Stepwise substitution of a minibinder against a DUF3421 domain protein

The target is a DUF3421 domain-containing protein from Macrostomum lignano, possibly a single domain of it: MSTFKSSGGKGVDLCLSWVNAANGEIPAGAVSIGGDVFVARCFSDGELLPGKVAAGHNSCYAPYDGEEKCCDTYQVLCETCNHGLTGGPGFEWVAWSGNTAPKHALISGSDQGRPLYVAKANIDGEWCAGKYIPDYGKAYFSCGGAEHEKEDDFEVLVMCTRSG

The starting design is a minibinder of 92 residues: MEEKIEEAKEAFKKAREENPDADTVVIRIILDGEIVVRDFQLNIDEDEDVDEVFEEAKKAIKEKAEYFKEKGVDVSLKYSVYKGPELLVENN

This is the structural model for those sequences.
């Protein structure tokens, strides 16, 4: 885990870290999206795919190519420093749509050069995490064993810069 | 590995010559040429000092890379430069 504070009041806030986990493990500080669901990613099919891990489940689930991918080793996005010292979390969720990315959106992976942003949505009463791809104007989620597409009514994870 | 971080900084500065709105650098620590173990995303607004941002990030990047190198694994760095969602430069 690595973190730092900027000197002089400006810089990069590294209070978010991807922490290795496996077999249902959810490390301390995991970023929750609701319903005991947490932001995760796994390496599958040659790509780092953003998705979710939920309490009571043993795997990370991520949308890819019309399917739900299941990985028993994965990384969980965690708050790992300074959020209490800087007066708030190192991130926020921003309602989004269209073919652009919010400023400072976290890039968790890529798909053939396209950055994959972290997204969340509530789908049929279930909180789901997944990916937003501006080039396609859509977010994708693994929920209920299936991939769901959304053109709106989702939020994108945005990194907060803080002043020291 | 300090050379790769300096290379990323120079690539970003060069990208801004043609794309003044380039705004993001991602630097990744890779084990055995394949496994991503740590990301560092540098969000660099137009009013921020590029040298200062990279100096602050360099400490964290070097510390984590040395941690993995100490474990006896092959450590490399990769970087990508973006303008919003558009990839401008990628180094393997």
């Amino acid at each position: 885990m690595s973190t730092f504070k900027s000197s002089g009041g400006k810089g990069v806030d590294l209070c978010l870290s991807w922490v290795n986990a496996a077999n249902g493990e959810i490390p301390a500080g995991a970023v929750s999206i609701g319903g005991d669901v947490f932001v995760a990613r796994c390496f599958s099919d040659g790509e780092l795919l953003p998705g979710k891990v939920a309490a009571g489940h043993n795997s990370c689930y991520a949308p890819y190519d019309g399917e739900e991918k299941c990985c028993d080793t994965y990384q969980v996005l965690c708050e790992t420093c300074n959020h209490g010292l800087t007066g708030g979390p190192g991130f926020e969720w921003v309602a989004w749509s269209g073919n652009t990315a919010p400023k400072h959106a976290l890039i968790s992976g890529s798909d053939q050069g396209r950055p994959l942003y972290v997204a969340k949505a509530n789908i049929d009463g279930e909180w789901c995490a997944g990916k937003y791809i501006p080039d396609y104007g859509k977010a994708y989620f693994s929920c209920g064993g299936a991939e769901h597409e959304k053109e709106d009514d989702f939020e994108v994870l945005v990194m907060c810069t803080r002043s020291g | 590995m300090e050379e790769k971080i300096e290379e990323a900084k120079e690539a970003f500065k060069k990208a801004r010559e043609e794309n003044p709105d380039a705004d993001t650098v991602v630097i990744r620590i890779i084990l055995d040429g394949e496994i991503v173990v740590r990301d560092f995303q540098l969000n660099i607004d137009e009013d921020e000092d590029v040298d200062e941002v990279f100096e602050e990030a360099k400490k964290a990047i070097k510390e984590k890379a040395e941690y993995f190198k100490e474990k006896g694994v092959d450590v490399s760095l990769k970087y990508s430069v973006y303008k919003g969602p558009e990839l401008l430069v990628e180094n393997n």

The site on the target includes a glycine-rich loop around K10 and V12, a strand surface bearing W18, R41 and L48, and the stretch from N99 to Y117, with P134 and M159 nearby. The binder initially meets it through its second strand, with further contacts from strands 1 and 3, helix 2 and its loops. All structures and binding outcomes described here are computed rather than measured. Each variant is made from and compared with the template, the best design so far. Residues belong to the binder unless identified as the target's.

1. R38Y+D39K is expected to reduce affinity sharply. In the template, R38 of strand 2 only grazes the target, while D39 packs against target W18 and forms a salt bridge with target R41. The variant has no reliable pose. Placing lysine opposite arginine would turn attraction into repulsion, a plausible cause, although the tyrosine may also contribute.

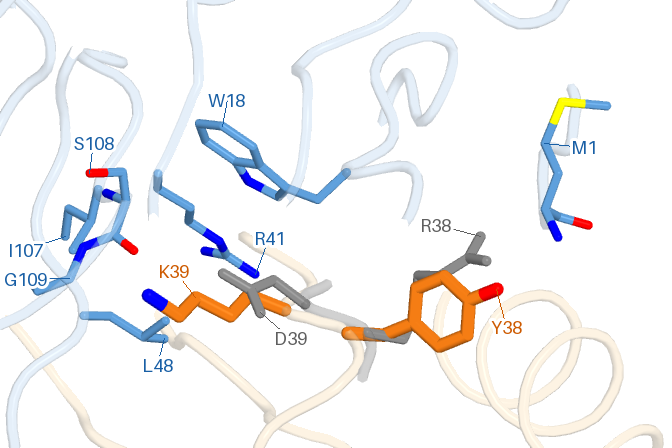
R38Y+D39K laid onto the template's pose near target W18 and R41, with old side chains gray, new ones orange and target residues blue. In every panel, a dashed line is a polar contact in that particular model; the text goes by what most predictions agree on, which may be fewer bonds.

2. With V36P+R38P+K64D, predicted affinity is about the same. Proline has no amide hydrogen to donate, and position 36 loses its backbone hydrogen bond to target Q75, but it keeps target L48 and adds target F43. As the pose shifts, P38 meets target S2 and W18, and D64 of helix 2 hydrogen-bonds to target T3. Gains and losses may cancel, and the template stays.

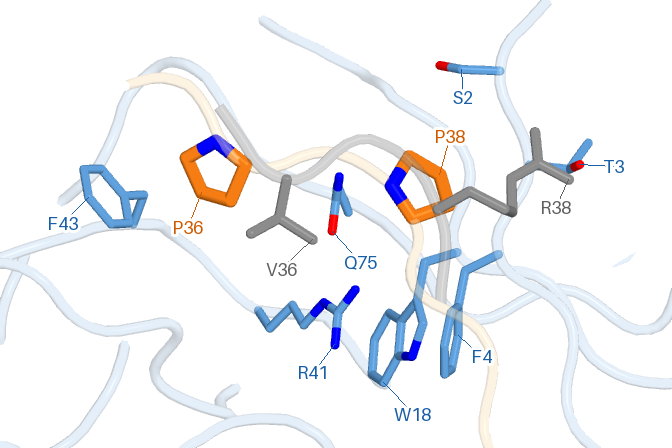
R38P and V36P with target S2, W18, F43 and Q75.

3. For T24V+L42I+P85K, the modelled interface deteriorates greatly. Position 24 in strand 1 grazes target I107 before and after, while position 42 in strand 2 loses its packing on target V12. The loop residue P85 rests on target A101, Y117 and P134. Of these, lysine keeps only P134, adding a salt bridge to target D135 and a hydrogen bond to the target's N99 backbone. The new polar contacts apparently fail to make up for the lost packing.

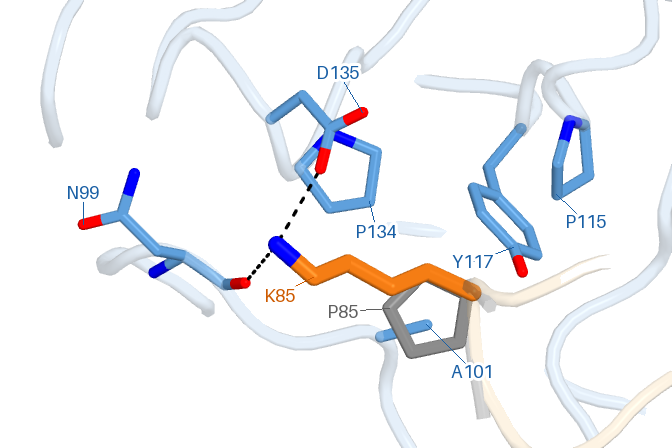
P85K with target N99, A101, Y117, P134 and D135.

4. Predicted affinity falls steeply with Q41F. The glutamine, in strand 2, hydrogen-bonds to the backbone of target A105 and I107 and packs against target I107 and M159. With phenylalanine, no dependable pose emerges. The ring is bulkier and cannot replace those hydrogen bonds, which suggests that the amide anchors the strand.

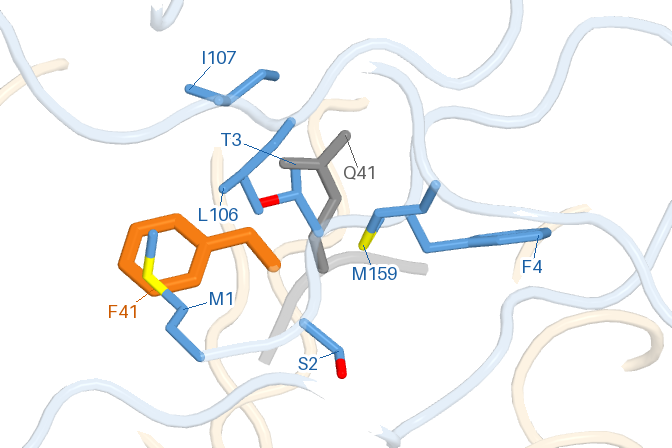
Q41F with target L106, I107 and M159.

5. A57R+P85R gives much lower predicted affinity. A57, in helix 2, has no persistent target contact, whereas P85 occupies the patch around target Y117. The variant cannot be placed with confidence. Arginine may suit that patch poorly, or its bulk may be unwelcome at 57; the two effects cannot be separated.

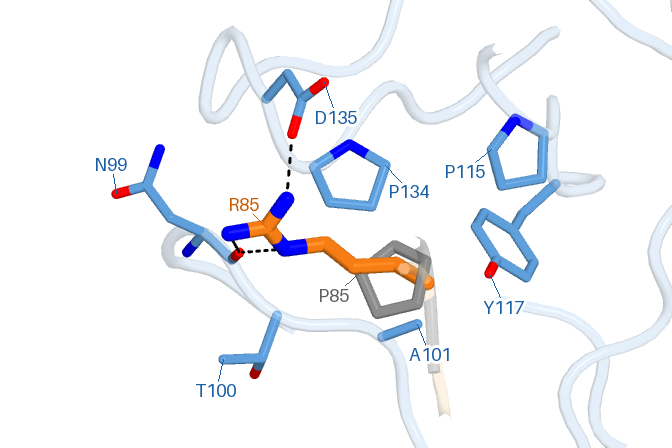
P85R with target A101, Y117, P134 and D135.

6. E52Y+K64H leaves predicted affinity essentially unchanged. Both positions lie in helix 2. Tyrosine loses the glutamate's faint contact with target K10, while H64 and the neighbouring E63 now pack against target F4. These contacts seem peripheral, and the template is retained.

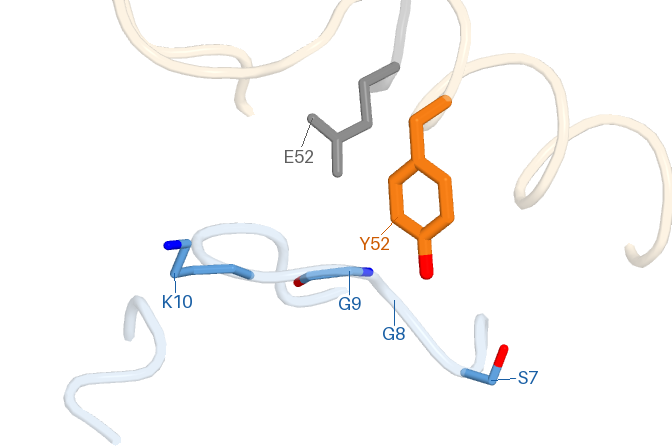
E52Y beside target residues S7 to K10.

7. N43Y is expected to reduce affinity greatly. The asparagine, in strand 2, packs against target H104, and its replacement leaves no credible pose. An aromatic ring can in principle stack on histidine, but there is probably too little room for one here.

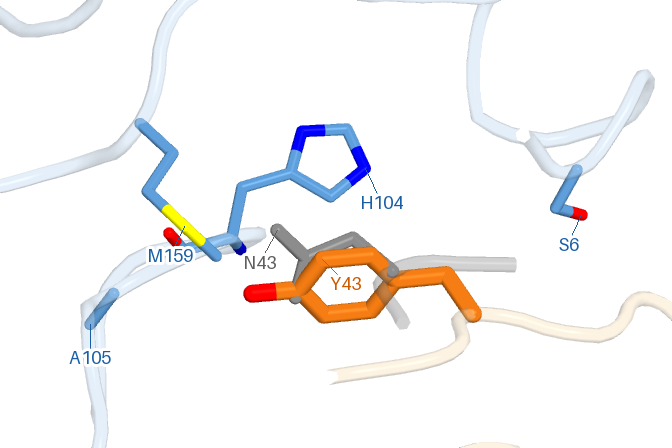
N43Y with target H104, A105 and M159.

8. With F40E+E56I, predicted affinity is lower. F40, in strand 2, packs on target L14, which glutamate hardly reaches. In helix 2, position 56 trades packing on target F4 for a glancing contact with target V12. The pose shifts, and V37 gains a backbone hydrogen bond to target Q75. Lost packing or a charge beside leucine could explain the decline, but neither substitution is isolated.

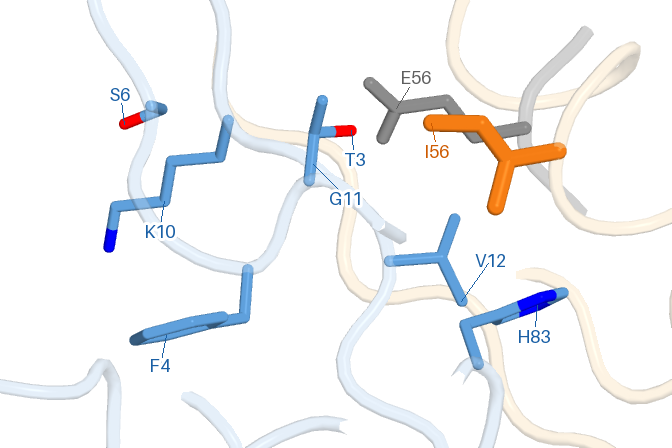
E56I with target F4, K10, G11 and V12.

9. The modelled interface deteriorates severely with D39E+D45M. The longer E39 keeps the salt bridge to target R41 but no longer packs on target W18. D45, in the loop after strand 2, forms a salt bridge with target K103 and a hydrogen bond with target H104; methionine merely packs on H104. Losing both polar links is a likely cause, though the added length at 39 may matter too.

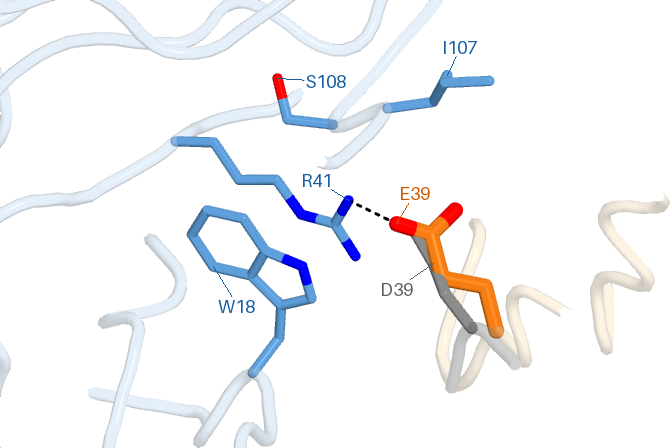
D39E with target W18 and R41.

10. P85M alone makes predicted affinity much lower. Methionine packs against target T100 and P134 but gives up target A101 and Y117. Hydrophobic character is apparently not enough: proline's compact ring may fit the tyrosine better, and it also restrains the binder's loop.

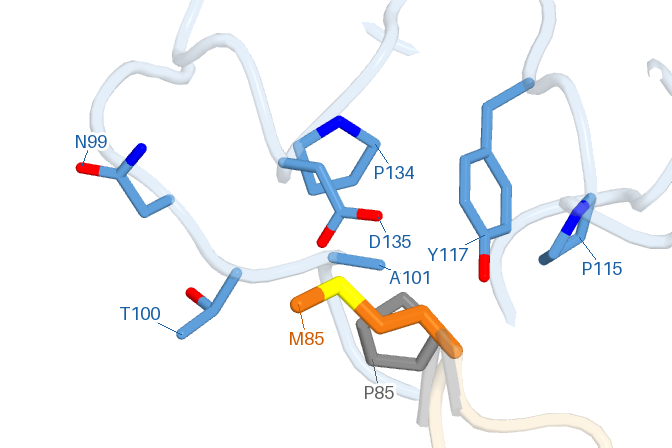
P85M with target T100, A101, Y117 and P134.

11. With P85H, predicted affinity holds roughly level. In a shifted pose, histidine packs on target Y117 and P134 and hydrogen-bonds to target D135. It is the only replacement at 85 seen to keep the tyrosine contact, which suggests that a ring suits this patch better than a long, flexible chain. The template keeps its proline.

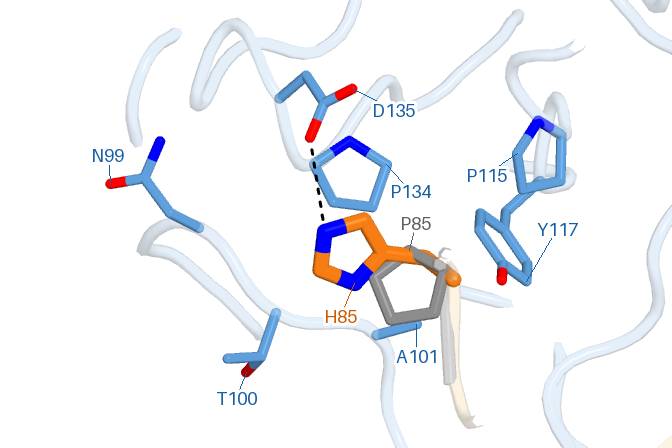
P85H with target Y117, P134 and D135.

12. Q41L+N43M is expected to reduce affinity drastically. Both strand 2 amides become hydrophobic, and no trustworthy pose remains. Leucine cannot reproduce glutamine's hydrogen bonds to target A105 and I107, and methionine is longer than the asparagine beside target H104. The result agrees with variants 4 and 7, without showing which substitution costs more.

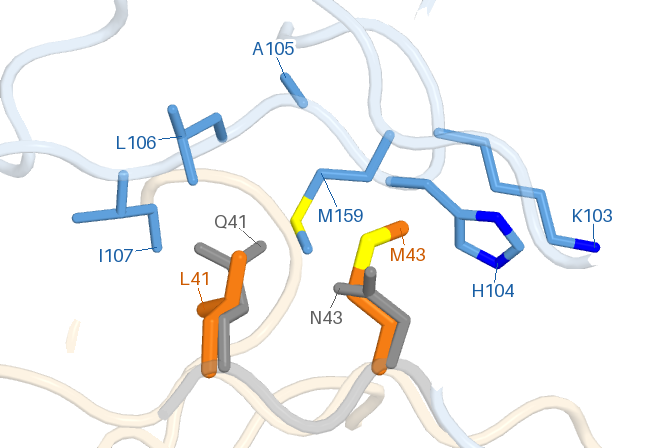
Q41L+N43M laid onto the template's pose near target H104, A105, I107 and M159.

13. Predicted affinity falls with L42I. As in variant 3, isoleucine loses the leucine's packing on target V12. The pose shifts and V37 gains a backbone hydrogen bond to target Q75. Since the two side chains are isomers, shape is the likely issue. The decline is smaller than in variant 3, implicating the other substitutions there as well.

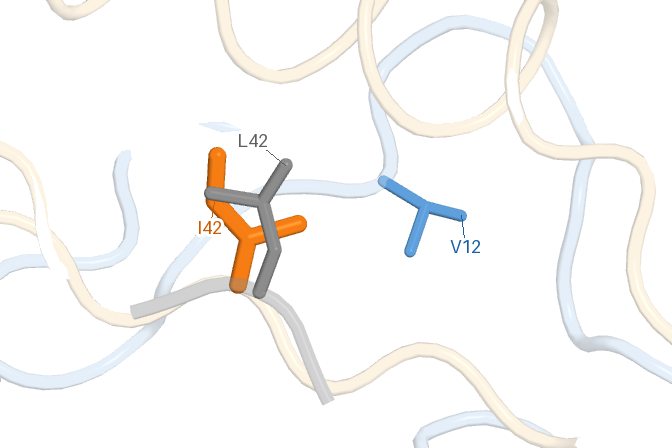
L42I with target V12.

14. With E48D+E56N+E63L, the modelled interface improves. The loop residue E48 only brushes target K10 and G11, whereas the shorter D48 forms a salt bridge with K10. N56 leaves target F4 to pack on target G9 and hydrogen-bond to the target's K10 backbone. L63, in helix 2, makes no lasting contact. A closer grip on the glycine-rich loop probably explains the gain, though no substitution can be credited alone. All three enter the template.

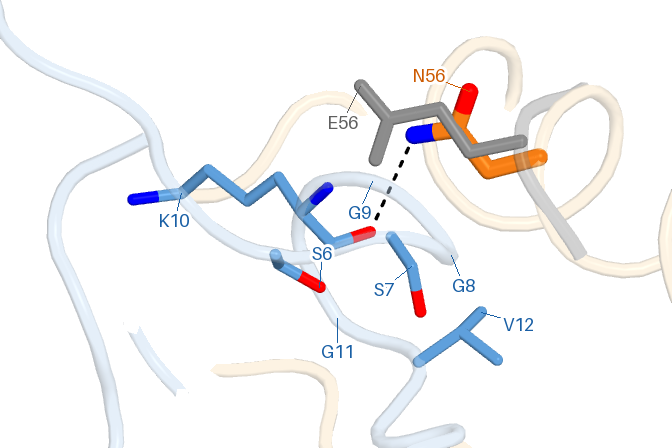
E56N with target G9, K10, G11 and V12.

15. Predicted affinity is far lower for L42N+N56W+A60N. In the new template, L42 lightly touches target G11 and V12, N56 holds the target's K10 backbone, and A60 of helix 2 packs on target L14. The variant yields no convincing pose. Tryptophan may crowd the target loop, while the asparagines put polar groups beside nonpolar surfaces; any of these could be responsible.

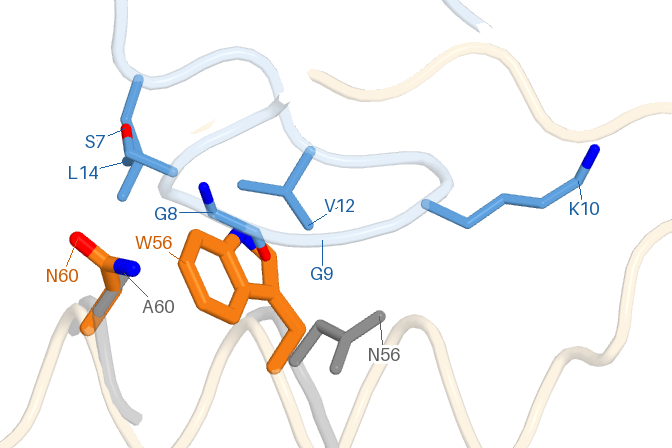
N56W and A60N laid onto the template's pose near target G9, K10, V12 and L14.

16. V26Y+A57G is expected to enhance affinity. V26, in strand 1, packs on target I107; tyrosine keeps this contact and extends to target G109, hydrogen-bonding to its backbone. Position 57 grazes target V12 either way. Elsewhere, Y82 gains a hydrogen bond to the target's G113 backbone, D48 packs on target K10, and the backbone bond to target Q75 passes from V36 to V37. The tyrosine's reach is the more visible explanation, but glycine may help the helix settle. Both are carried forward.

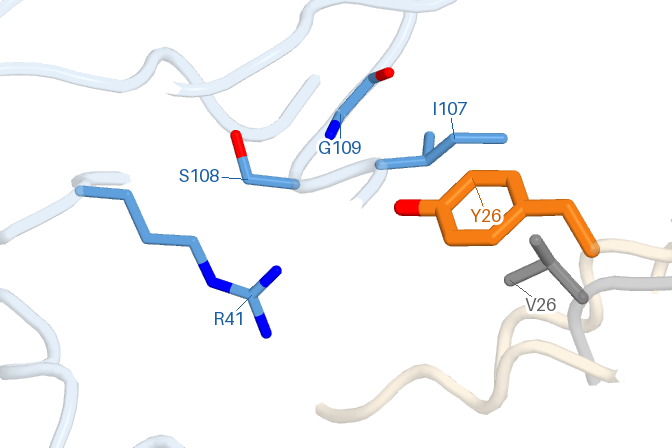
V26Y with target I107, S108 and G109.

17. Predicted affinity rises with F40L. In this template, F40 no longer has a consistent target contact, and leucine only skims target V12, so the contacts do not explain the gain. A smaller side chain that stays nonpolar, unlike the glutamate of variant 8, may fit more easily. The substitution joins the template.

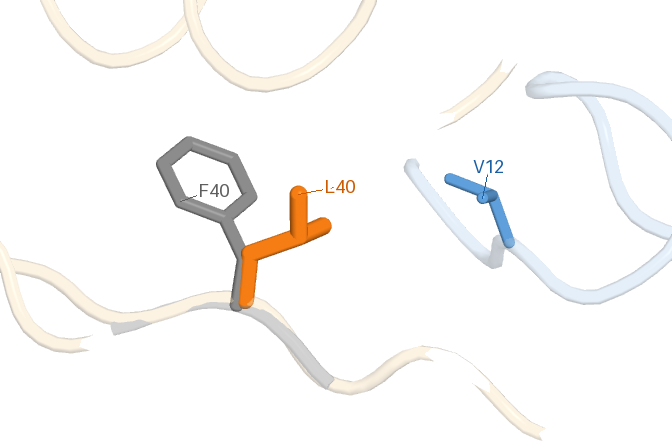
F40L with target V12.

18. With V53A, the modelled interface deteriorates. V53, in helix 2, packs against target K10, whereas alanine only brushes target K10, G11 and V12. R28 gains a hydrogen bond to target S110, but A60 loses target L14. Valine's two methyl groups probably help seat the helix against the target, and valine is retained.

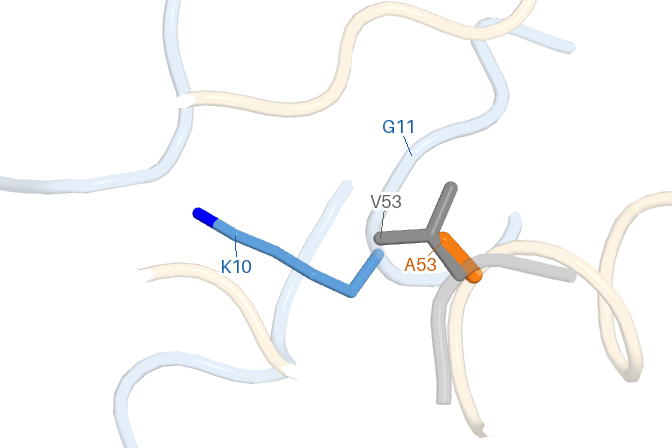
V53A with target K10 and G11.

The best design overall is variant 17, which carries V26Y+F40L+E48D+E56N+A57G+E63L. Its predicted affinity is much higher than that of the starting design, and its interface is modelled with confidence.

The final sequence is: MEEKIEEAKEAFKKAREENPDADTVYIRIILDGEIVVRDLQLNIDEDDDVDEVFENGKKAIKLKAEYFKEKGVDVSLKYSVYKGPELLVENN

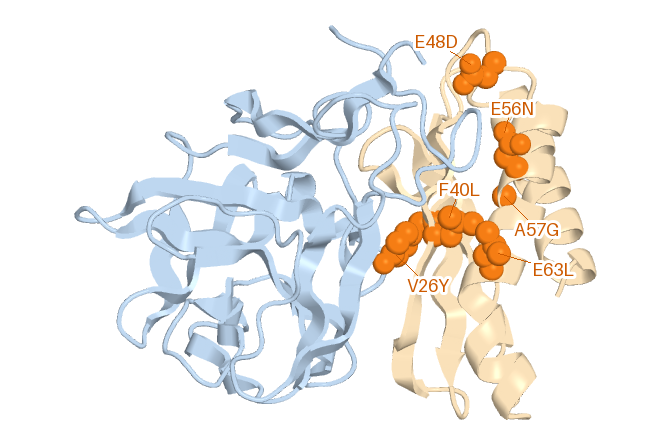
The final complex, with the target pale blue, the binder pale orange and side chains that differ from the start as orange spheres.

The predictions favor a binder whose second strand keeps its polar anchors: the Q41 amide against the backbone of target A105 and I107, a compact N43 beside target H104, and aspartates at 39 and 45 opposite target R41 and K103. Around these, V36 covers target F43 and L48, Y26 and Y82 pack on target I107, and a ring at 85, proline or histidine, meets target Y117 and P134. Facing the target's glycine-rich loop and L14, the favored combination is a short acid at 48, valine at 53, asparagine at 56 and alanine at 60, with leucines at 40 and 42. Several of these preferences rest on combined substitutions.

The predictions disfavor large hydrophobic residues at 41 and 43, long flexible chains at 85, isoleucine at 42 and alanine at 53. Less certainly, they also argue against a positive charge at 39, loss of the acid at 45 and bulk at 56.